A minibinder for the greasy, charge-rimmed face of a bacterial lumazine-binding protein

This site sets two chemical demands at once. Its middle is oily and rewards buried apolar side chains, while its edge carries charges of both signs and exposed backbone groups that need polar partners. A binder has to fill the first without neglecting the second.

The target is a lumazine-binding protein from Bacteria; the sequence may be one domain of it.

Target sequence: MSIEEKIEQVIDDLIQTATTYDISKLDNIYHDKLKVVMIDIDDNVNIADKETFKNIFKSKKEAGDPPMNTWAKYHKIDVDGTNAHVLLSRKNNLSGVNQILTLSIDLLFEDNRWQVIREVIFLRPDLE

The target's apolar middle includes Val36, Met38, Ala48, Phe53, Ile56, Phe57, Leu103 and Leu123, with the polar Asn46 and Gln99 among them. Around it lie Asp42, Lys60, Asp65, Arg90 and Glu119, plus a loop from Leu94 to Val97.

The binder is a single chain of 63 residues.

Starting design: NENEEEIEEKIERFKRFLDNMIKKGQLIPEIAERKLEAKKKRLEDGDDDGDDDVYFVFLLFIF

Predicted starting complex, target first:
Amino acid sequence: MSIEEKIEQVIDDLIQTATTYDISKLDNIYHDKLKVVMIDIDDNVNIADKETFKNIFKSKKEAGDPPMNTWAKYHKIDVDGTNAHVLLSRKNNLSGVNQILTLSIDLLFEDNRWQVIREVIFLRPDLE
Amino acid sequence: NENEEEIEEKIERFKRFLDNMIKKGQLIPEIAERKLEAKKKRLEDGDDDGDDDVYFVFLLFIF
């Protein structure tokens, strides 16, 4: 299995884990220094650390929210030594308005596994 | 009561956030109403799942 295929598998696992609110698995996939940056169409920037981001998934689990949409489209996977980058799109409709999320994900190989250390999420309306 | 006043301020902050998202076309009023009622209930039950704009944004759009 190529390194690119391993990276794709990590992100597939992340999507399955996140959309079903598996907090303990999420804790293992995300690096302890994780930062998640969300940028909306007006260029407003919101930044969460690992604990804040996990708590949002926990809140959804405790509220009994149904699983989130699992749709994803990979655009590019780049590997450079112990660093990797994935560019992909996701969709959701959590606000009642269809949204496209373009995610730039950085991974680090540490502790003999690939861990997600940064997500930058560009949020925009789905015009289609 | 200090606790009641604090709860009212948190509800008002969240309501202003939701109203702004509706104004921007990023949230429909039906969903906003449900979110506001859920927030009120959590605060009444003594649960606090966050009260700043960062938390609110991720709650609506997360992943």

In the starting model, the binder's C-terminal stretch supplies most of the apolar contact: Phe58, Phe61, Ile62 and Phe63 cover the target's middle. Binder residues Gln26 to Ile31 run along target Ser95, and binder Lys24 pairs with target Asp42. Structures and rankings here are all computed; no experiment stands behind them. Each mutant is built on the baseline, meaning the top-ranked design so far, and replaces it only if it ranks higher.

The first mutant, L60G, ranks far lower than the baseline, which stays unchanged. Binder Leu60 sits in the third helix and only grazes target Leu94 and Ser95. With glycine there, the model no longer settles on a dependable placement. The small direct contact does not explain so large a drop; glycine's flexibility may loosen the helix, though that is an inference.

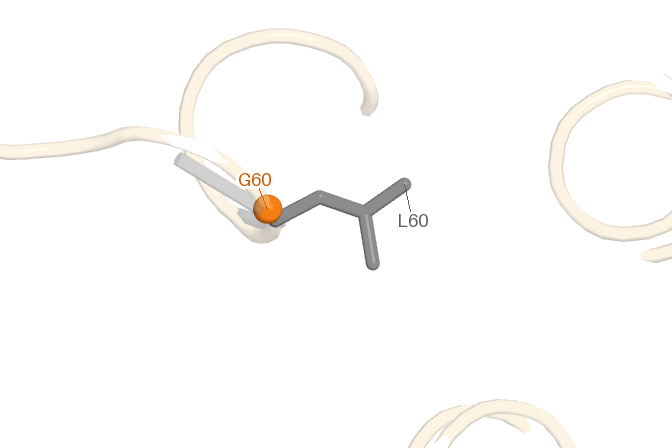
Close-up of L60G, with the old side chain in gray and the new one in orange; target residues are blue in these views, but none is close enough to be drawn. The close-ups each come from a single predicted structure, whose polar contacts are dashed; only those that persist from model to model count as bonds in the text.

I28T ranks level with the baseline and is not carried forward. Binder Ile28, in the loop after the first helix, pairs backbone to backbone with target Ser95 and packs against target Gly96. Thr28 keeps both contacts, and its side chain adds a hydrogen bond to the backbone of Ser95. That polar gain plausibly offsets the loss of apolar surface.

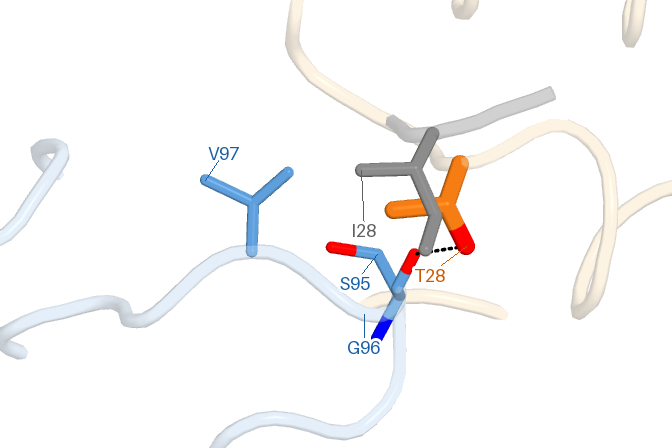
Close-up of I28T beside target residues Ser95, Gly96 and Val97.

With F63Y, the modelled interaction is about as strong as before, so the baseline stands. Binder Phe63, the last residue, packs among target Leu14, Ile15, Ala18, Phe57, Arg90 and Leu103, while its backbone bonds to Arg90 and Asn92. Tyr63 keeps the backbone bonds and much of the packing, and gains a hydrogen bond to target Glu119. The likely reason for the tie is that tyrosine preserves the aromatic ring.

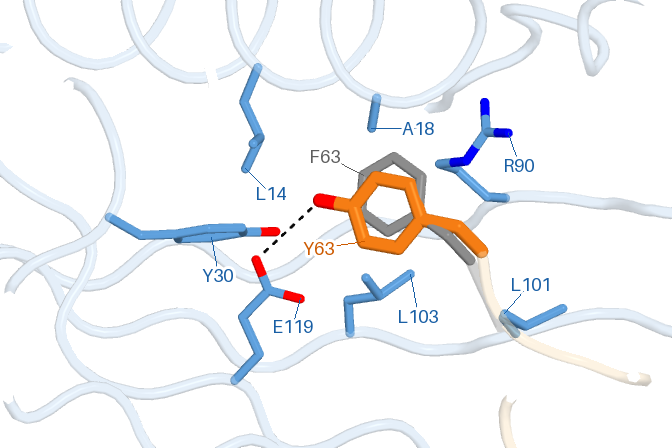
Close-up of F63Y with target residues Leu14, Ala18, Tyr30, Arg90, Leu101, Leu103 and Glu119.

The double mutant L60R, F63I is computed to be strongly unfavorable, and the baseline is kept. One substitution puts a charge where Leu60 skirts target Leu94 and Ser95; the other removes the aromatic ring from the pocket around target Leu14, Phe57 and Leu103. The model finds no reliable pose. Loss of the ring may contribute, but the pair cannot be separated.

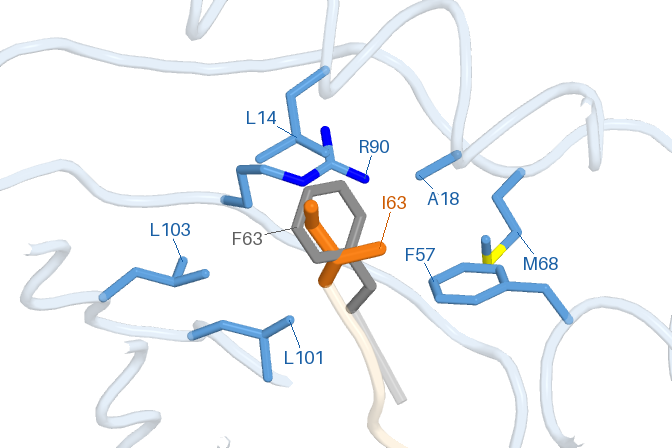
Close-up of F63I with target residues Leu14, Ala18, Phe57, Met68, Arg90, Leu101 and Leu103.

L59Q underperforms the baseline in silico and is dropped. Binder Leu59 contributes a backbone hydrogen bond to target Lys60. Gln59 retains it, packs on target Ile56 and adds a hydrogen bond to target Ser59. On paper the contacts improve, so they do not explain the lower rank.

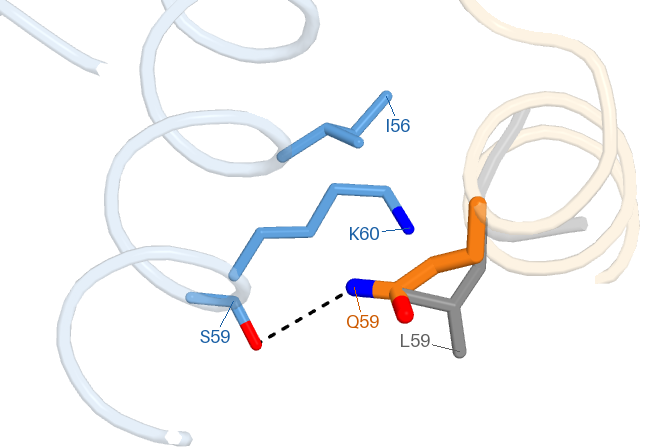
Close-up of L59Q with target residues Ile56, Ser59 and Lys60.

Y55M, L60N ranks far worse, leaving the baseline in place. Binder Tyr55 packs on target Ile56 and hydrogen-bonds to target Ser59; methionine could still pack but cannot replace the hydroxyl. Asn60 also puts a polar group where leucine was. The predicted placement becomes unreliable, and which substitution matters more is unresolved.

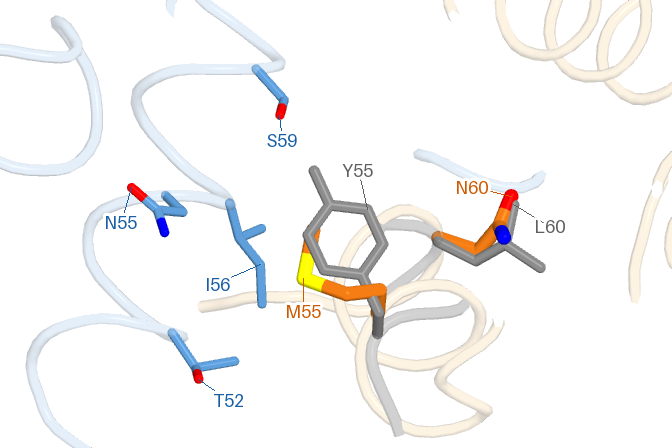
Close-up of Y55M and L60N with target residues Thr52, Asn55, Ile56 and Ser59.

For G25I, F63N the modelled interaction gets much weaker, and neither substitution is retained. Binder Gly25 lies in a loop and just brushes target Val97, whereas Phe63 fills an apolar pocket. Asparagine is small and polar, a poor match for that pocket, which may be part of the reason. The bulkier Ile25 could contribute too, and no trustworthy pose remains to compare.

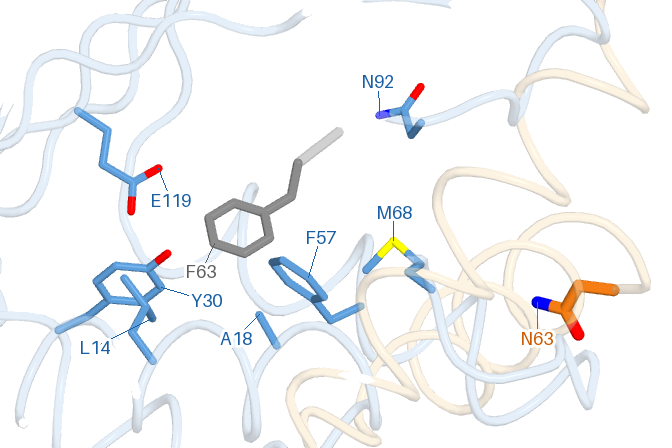
Close-up of F63N, laid onto the earlier design's pose, with target residues Leu14, Ala18, Tyr30, Phe57, Met68, Asn92 and Glu119.

K24E ranks about equal to the baseline, which carries on unchanged. Binder Lys24, near the end of the first helix, forms a salt bridge with target Asp42. Glu24 reverses the charge and has no lasting contact with the target. The flat result suggests that this salt bridge adds little to the predicted binding.

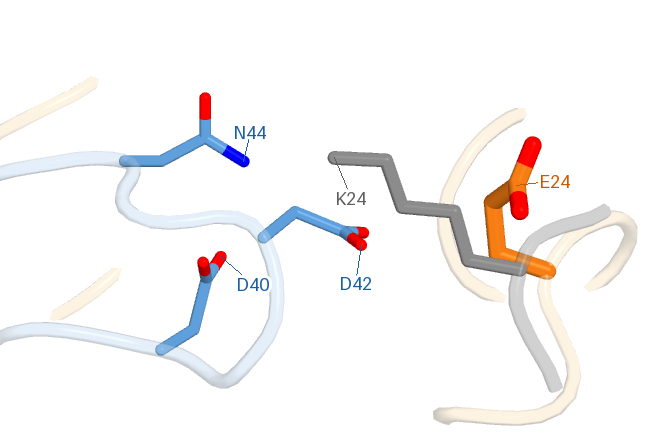
Close-up of K24E with target residues Asp40, Asp42 and Asn44.

Y55R, L59P falls far below the baseline and goes no further. Arg55 replaces an aromatic side chain that packs on target Ile56 and bonds to Ser59; Pro59 sits where the binder's backbone bonds to target Lys60. Proline tends to disrupt helices, which may help explain why the model loses a confident arrangement, but the arginine is not ruled out.

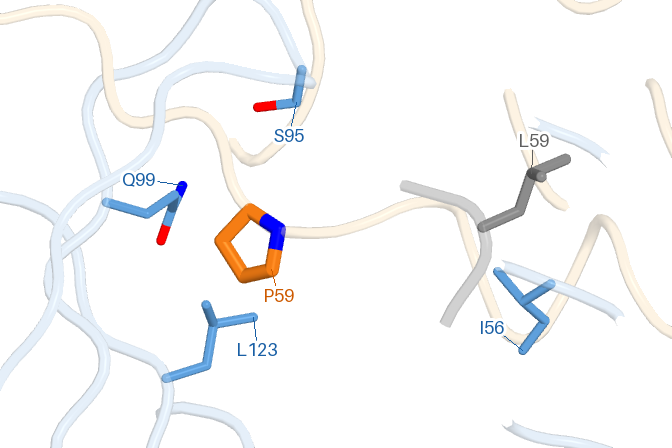
Close-up of L59P, laid onto the earlier design's pose, with target residues Ile56, Ser95, Gln99 and Leu123.

V57T, F58I ranks lower, so the baseline remains. Binder Val57 packs on target Asn46, while Phe58 reaches target Val36, Met38, Asn46, Ala48, Phe53 and Ile56. Isoleucine is apolar but smaller than phenylalanine and lacks its ring, so it probably fills this broad patch less well. The mutant has no well-defined pose, and the share due to Thr57 is unknown.

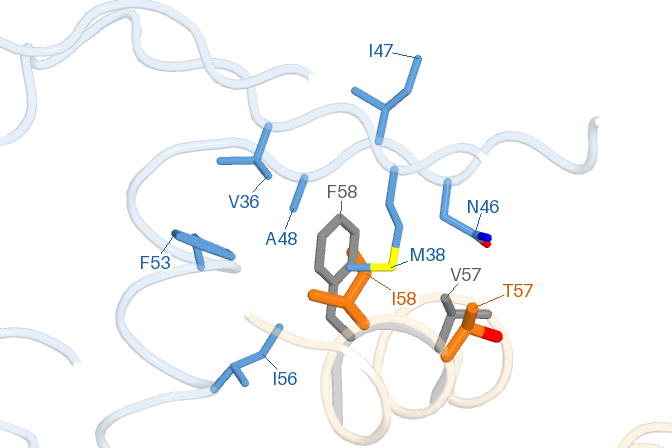
Close-up of F58I and V57T with target residues Val36, Met38, Asn46, Ile47, Ala48, Phe53 and Ile56.

L60A, F61W is computed to be far less favorable than the baseline and is set aside. Binder Phe61 packs on target Met38, Ser95, Gln99 and Leu123. Tryptophan keeps the aromatic character but is larger, and may not fit the same space. Ala60 shortens the neighboring side chain at the same time, so the blame stays shared for this unsettled model.

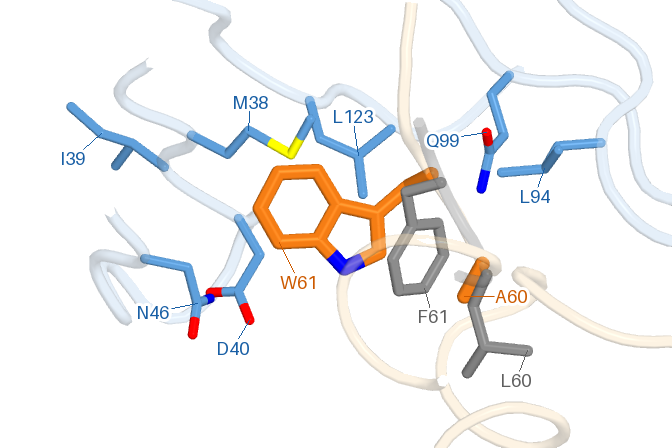
Close-up of F61W and L60A with target residues Met38, Ile39, Asp40, Asn46, Leu94, Gln99 and Leu123.

V54A ranks higher and becomes the new baseline. Binder Val54, at the start of the third helix, packs on target Asn46, and the smaller Ala54 still does. Elsewhere, binder Tyr55 loses its hydrogen bond to target Ser59. The listed contacts therefore do not account for the gain; a better fit of the smaller side chain is possible but unproven.

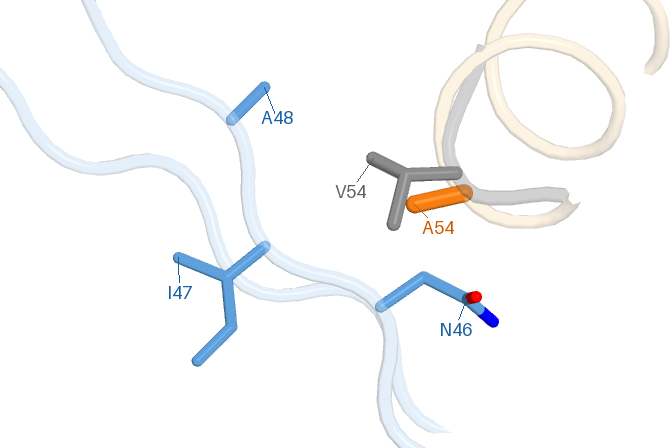
Close-up of V54A with target residues Asn46, Ile47 and Ala48.

Built on that design, I31T, K35R outperforms it in silico, and both substitutions are carried forward. In the second helix, Thr31 still packs on target Ser95 and adds a side-chain hydrogen bond to its backbone. Arg35 keeps lysine's salt bridge with target Asp65, despite nearby Lys60. Binder Gln26 now packs on target Ile41, Arg42 on Ser59, and Tyr55 bonds to Asn55. The added polar contact at Thr31 may help, but the two substitutions are not tested apart.

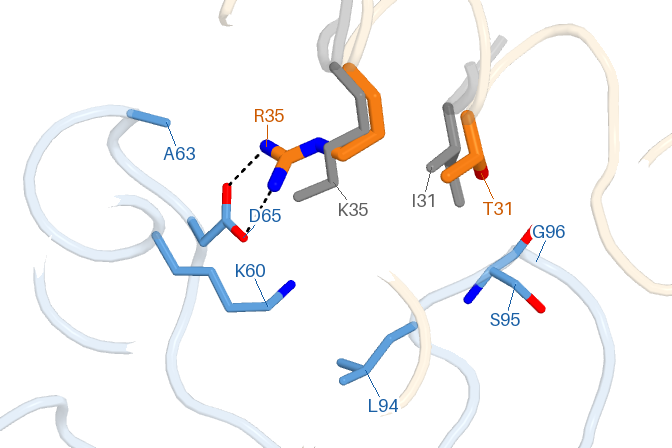
Close-up of I31T and K35R with target residues Lys60, Ala63, Asp65, Leu94, Ser95 and Gly96.

L59Y, L60I makes the modelled interaction weaker, so the baseline holds. Tyr59 repeats leucine's contacts with target Lys60, and Ile60 packs on target Ser95. Binder Arg35 also gains a hydrogen bond to the backbone of Leu94. Against this, three binder contacts vanish: Lys24 with target Asp42, Gln26 with Ile41, and Arg42 with Glu62. Those losses may outweigh the local gains.

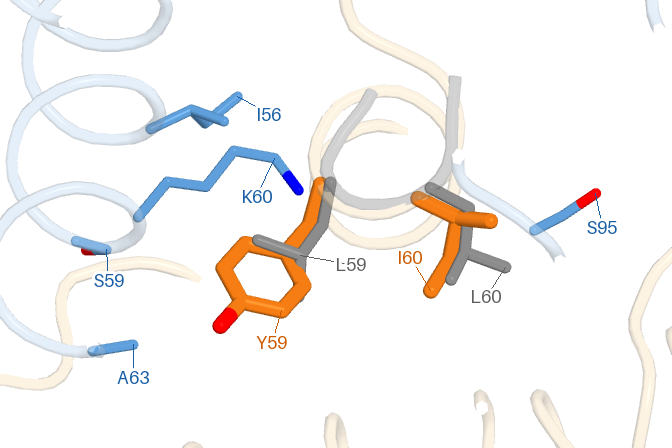
Close-up of L59Y and L60I with target residues Ile56, Ser59, Lys60, Ala63 and Ser95.

N3T, D45K ranks better than the baseline and replaces it. Binder residue 3 is in the N-terminal loop and residue 45 near the end of the second helix; neither has a steady target contact before or after. The contacts leave the improvement unexplained. Lys45 does swap a negative charge for a positive one in the neighborhood of target Glu62, which could help, but Thr3 came with it.

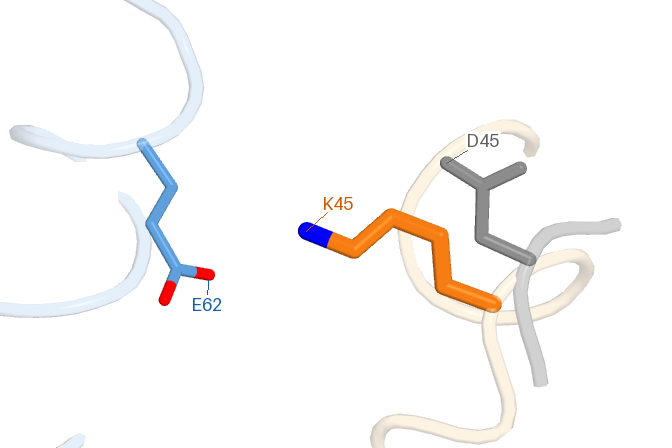
Close-up of D45K with target residue Glu62.

D49F, F61Y ranks worse than this baseline, which is retained. Phe49, in a loop, packs on target Asn55, where aspartate only skimmed Ser59. Tyr61 preserves phenylalanine's packing on target Met38, Ser95, Gln99 and Leu123, but binder Thr31 loses its hydrogen bond to the backbone of Ser95. That loss may matter; the pair does not show which substitution causes it.

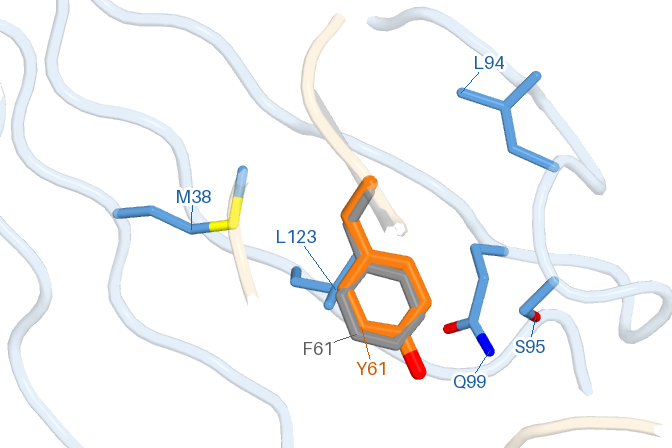
Close-up of F61Y with target residues Met38, Leu94, Ser95, Gln99 and Leu123.

A54T, L59E is computed to be much less favorable, and neither substitution is kept. Thr54 packs on target Asn46 and gains a hydrogen bond to it. Glu59 keeps the backbone bond to target Lys60 but loses the packing there. Binder Gln26 and Phe61 lose contacts with target Ile41 and Ser95, while other contacts appear. This mixed picture does not explain so large a fall.

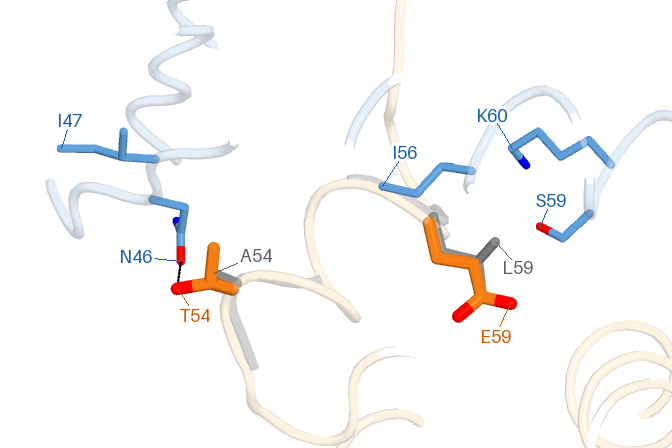
Close-up of L59E and A54T with target residues Asn46, Ile47, Ile56, Ser59 and Lys60.

The best design overall is the N3T, D45K mutant, which also carries V54A, I31T and K35R. It ranks far better than the starting design, and its predicted interface is confident.

Final design: NETEEEIEEKIERFKRFLDNMIKKGQLIPETAERRLEAKKKRLEKGDDDGDDDAYFVFLLFIF

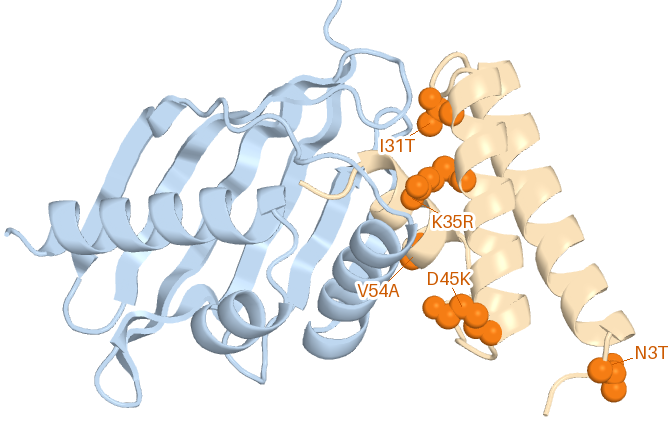
The whole final complex, with the target in pale blue, the binder in pale orange and the side chains that differ from the start as orange spheres.

What this target wants, as far as the predictions favor anything, is an aromatic and apolar C-terminal stretch on the binder. Position 63 needs an aromatic ring: phenylalanine and tyrosine rank alike, while isoleucine and asparagine fail in pairs. Phenylalanine is the safest choice at 58 and 61, though every alternative there was tested with a partner. Leucine is favored at 60, where glycine alone is very costly and every other replacement fails in company, and at 59, where glutamine alone ranks lower despite extra contacts. Tyrosine at 55 looks worth keeping, with the same caution about pairs. At 54, small alanine is favored over valine, beside target Asn46.

Around the rim, polar side chains can earn their place. Threonine at 31 can bond to the backbone of target Ser95, and arginine at 35 can pair with target Asp65, but their gain is a joint one. Positions 24 and 28 tolerate the single changes tried. The main things to avoid are losing the ring at 63, disturbing leucine 60, and judging a substitution by its contact list alone: several mutants gain contacts and still rank lower.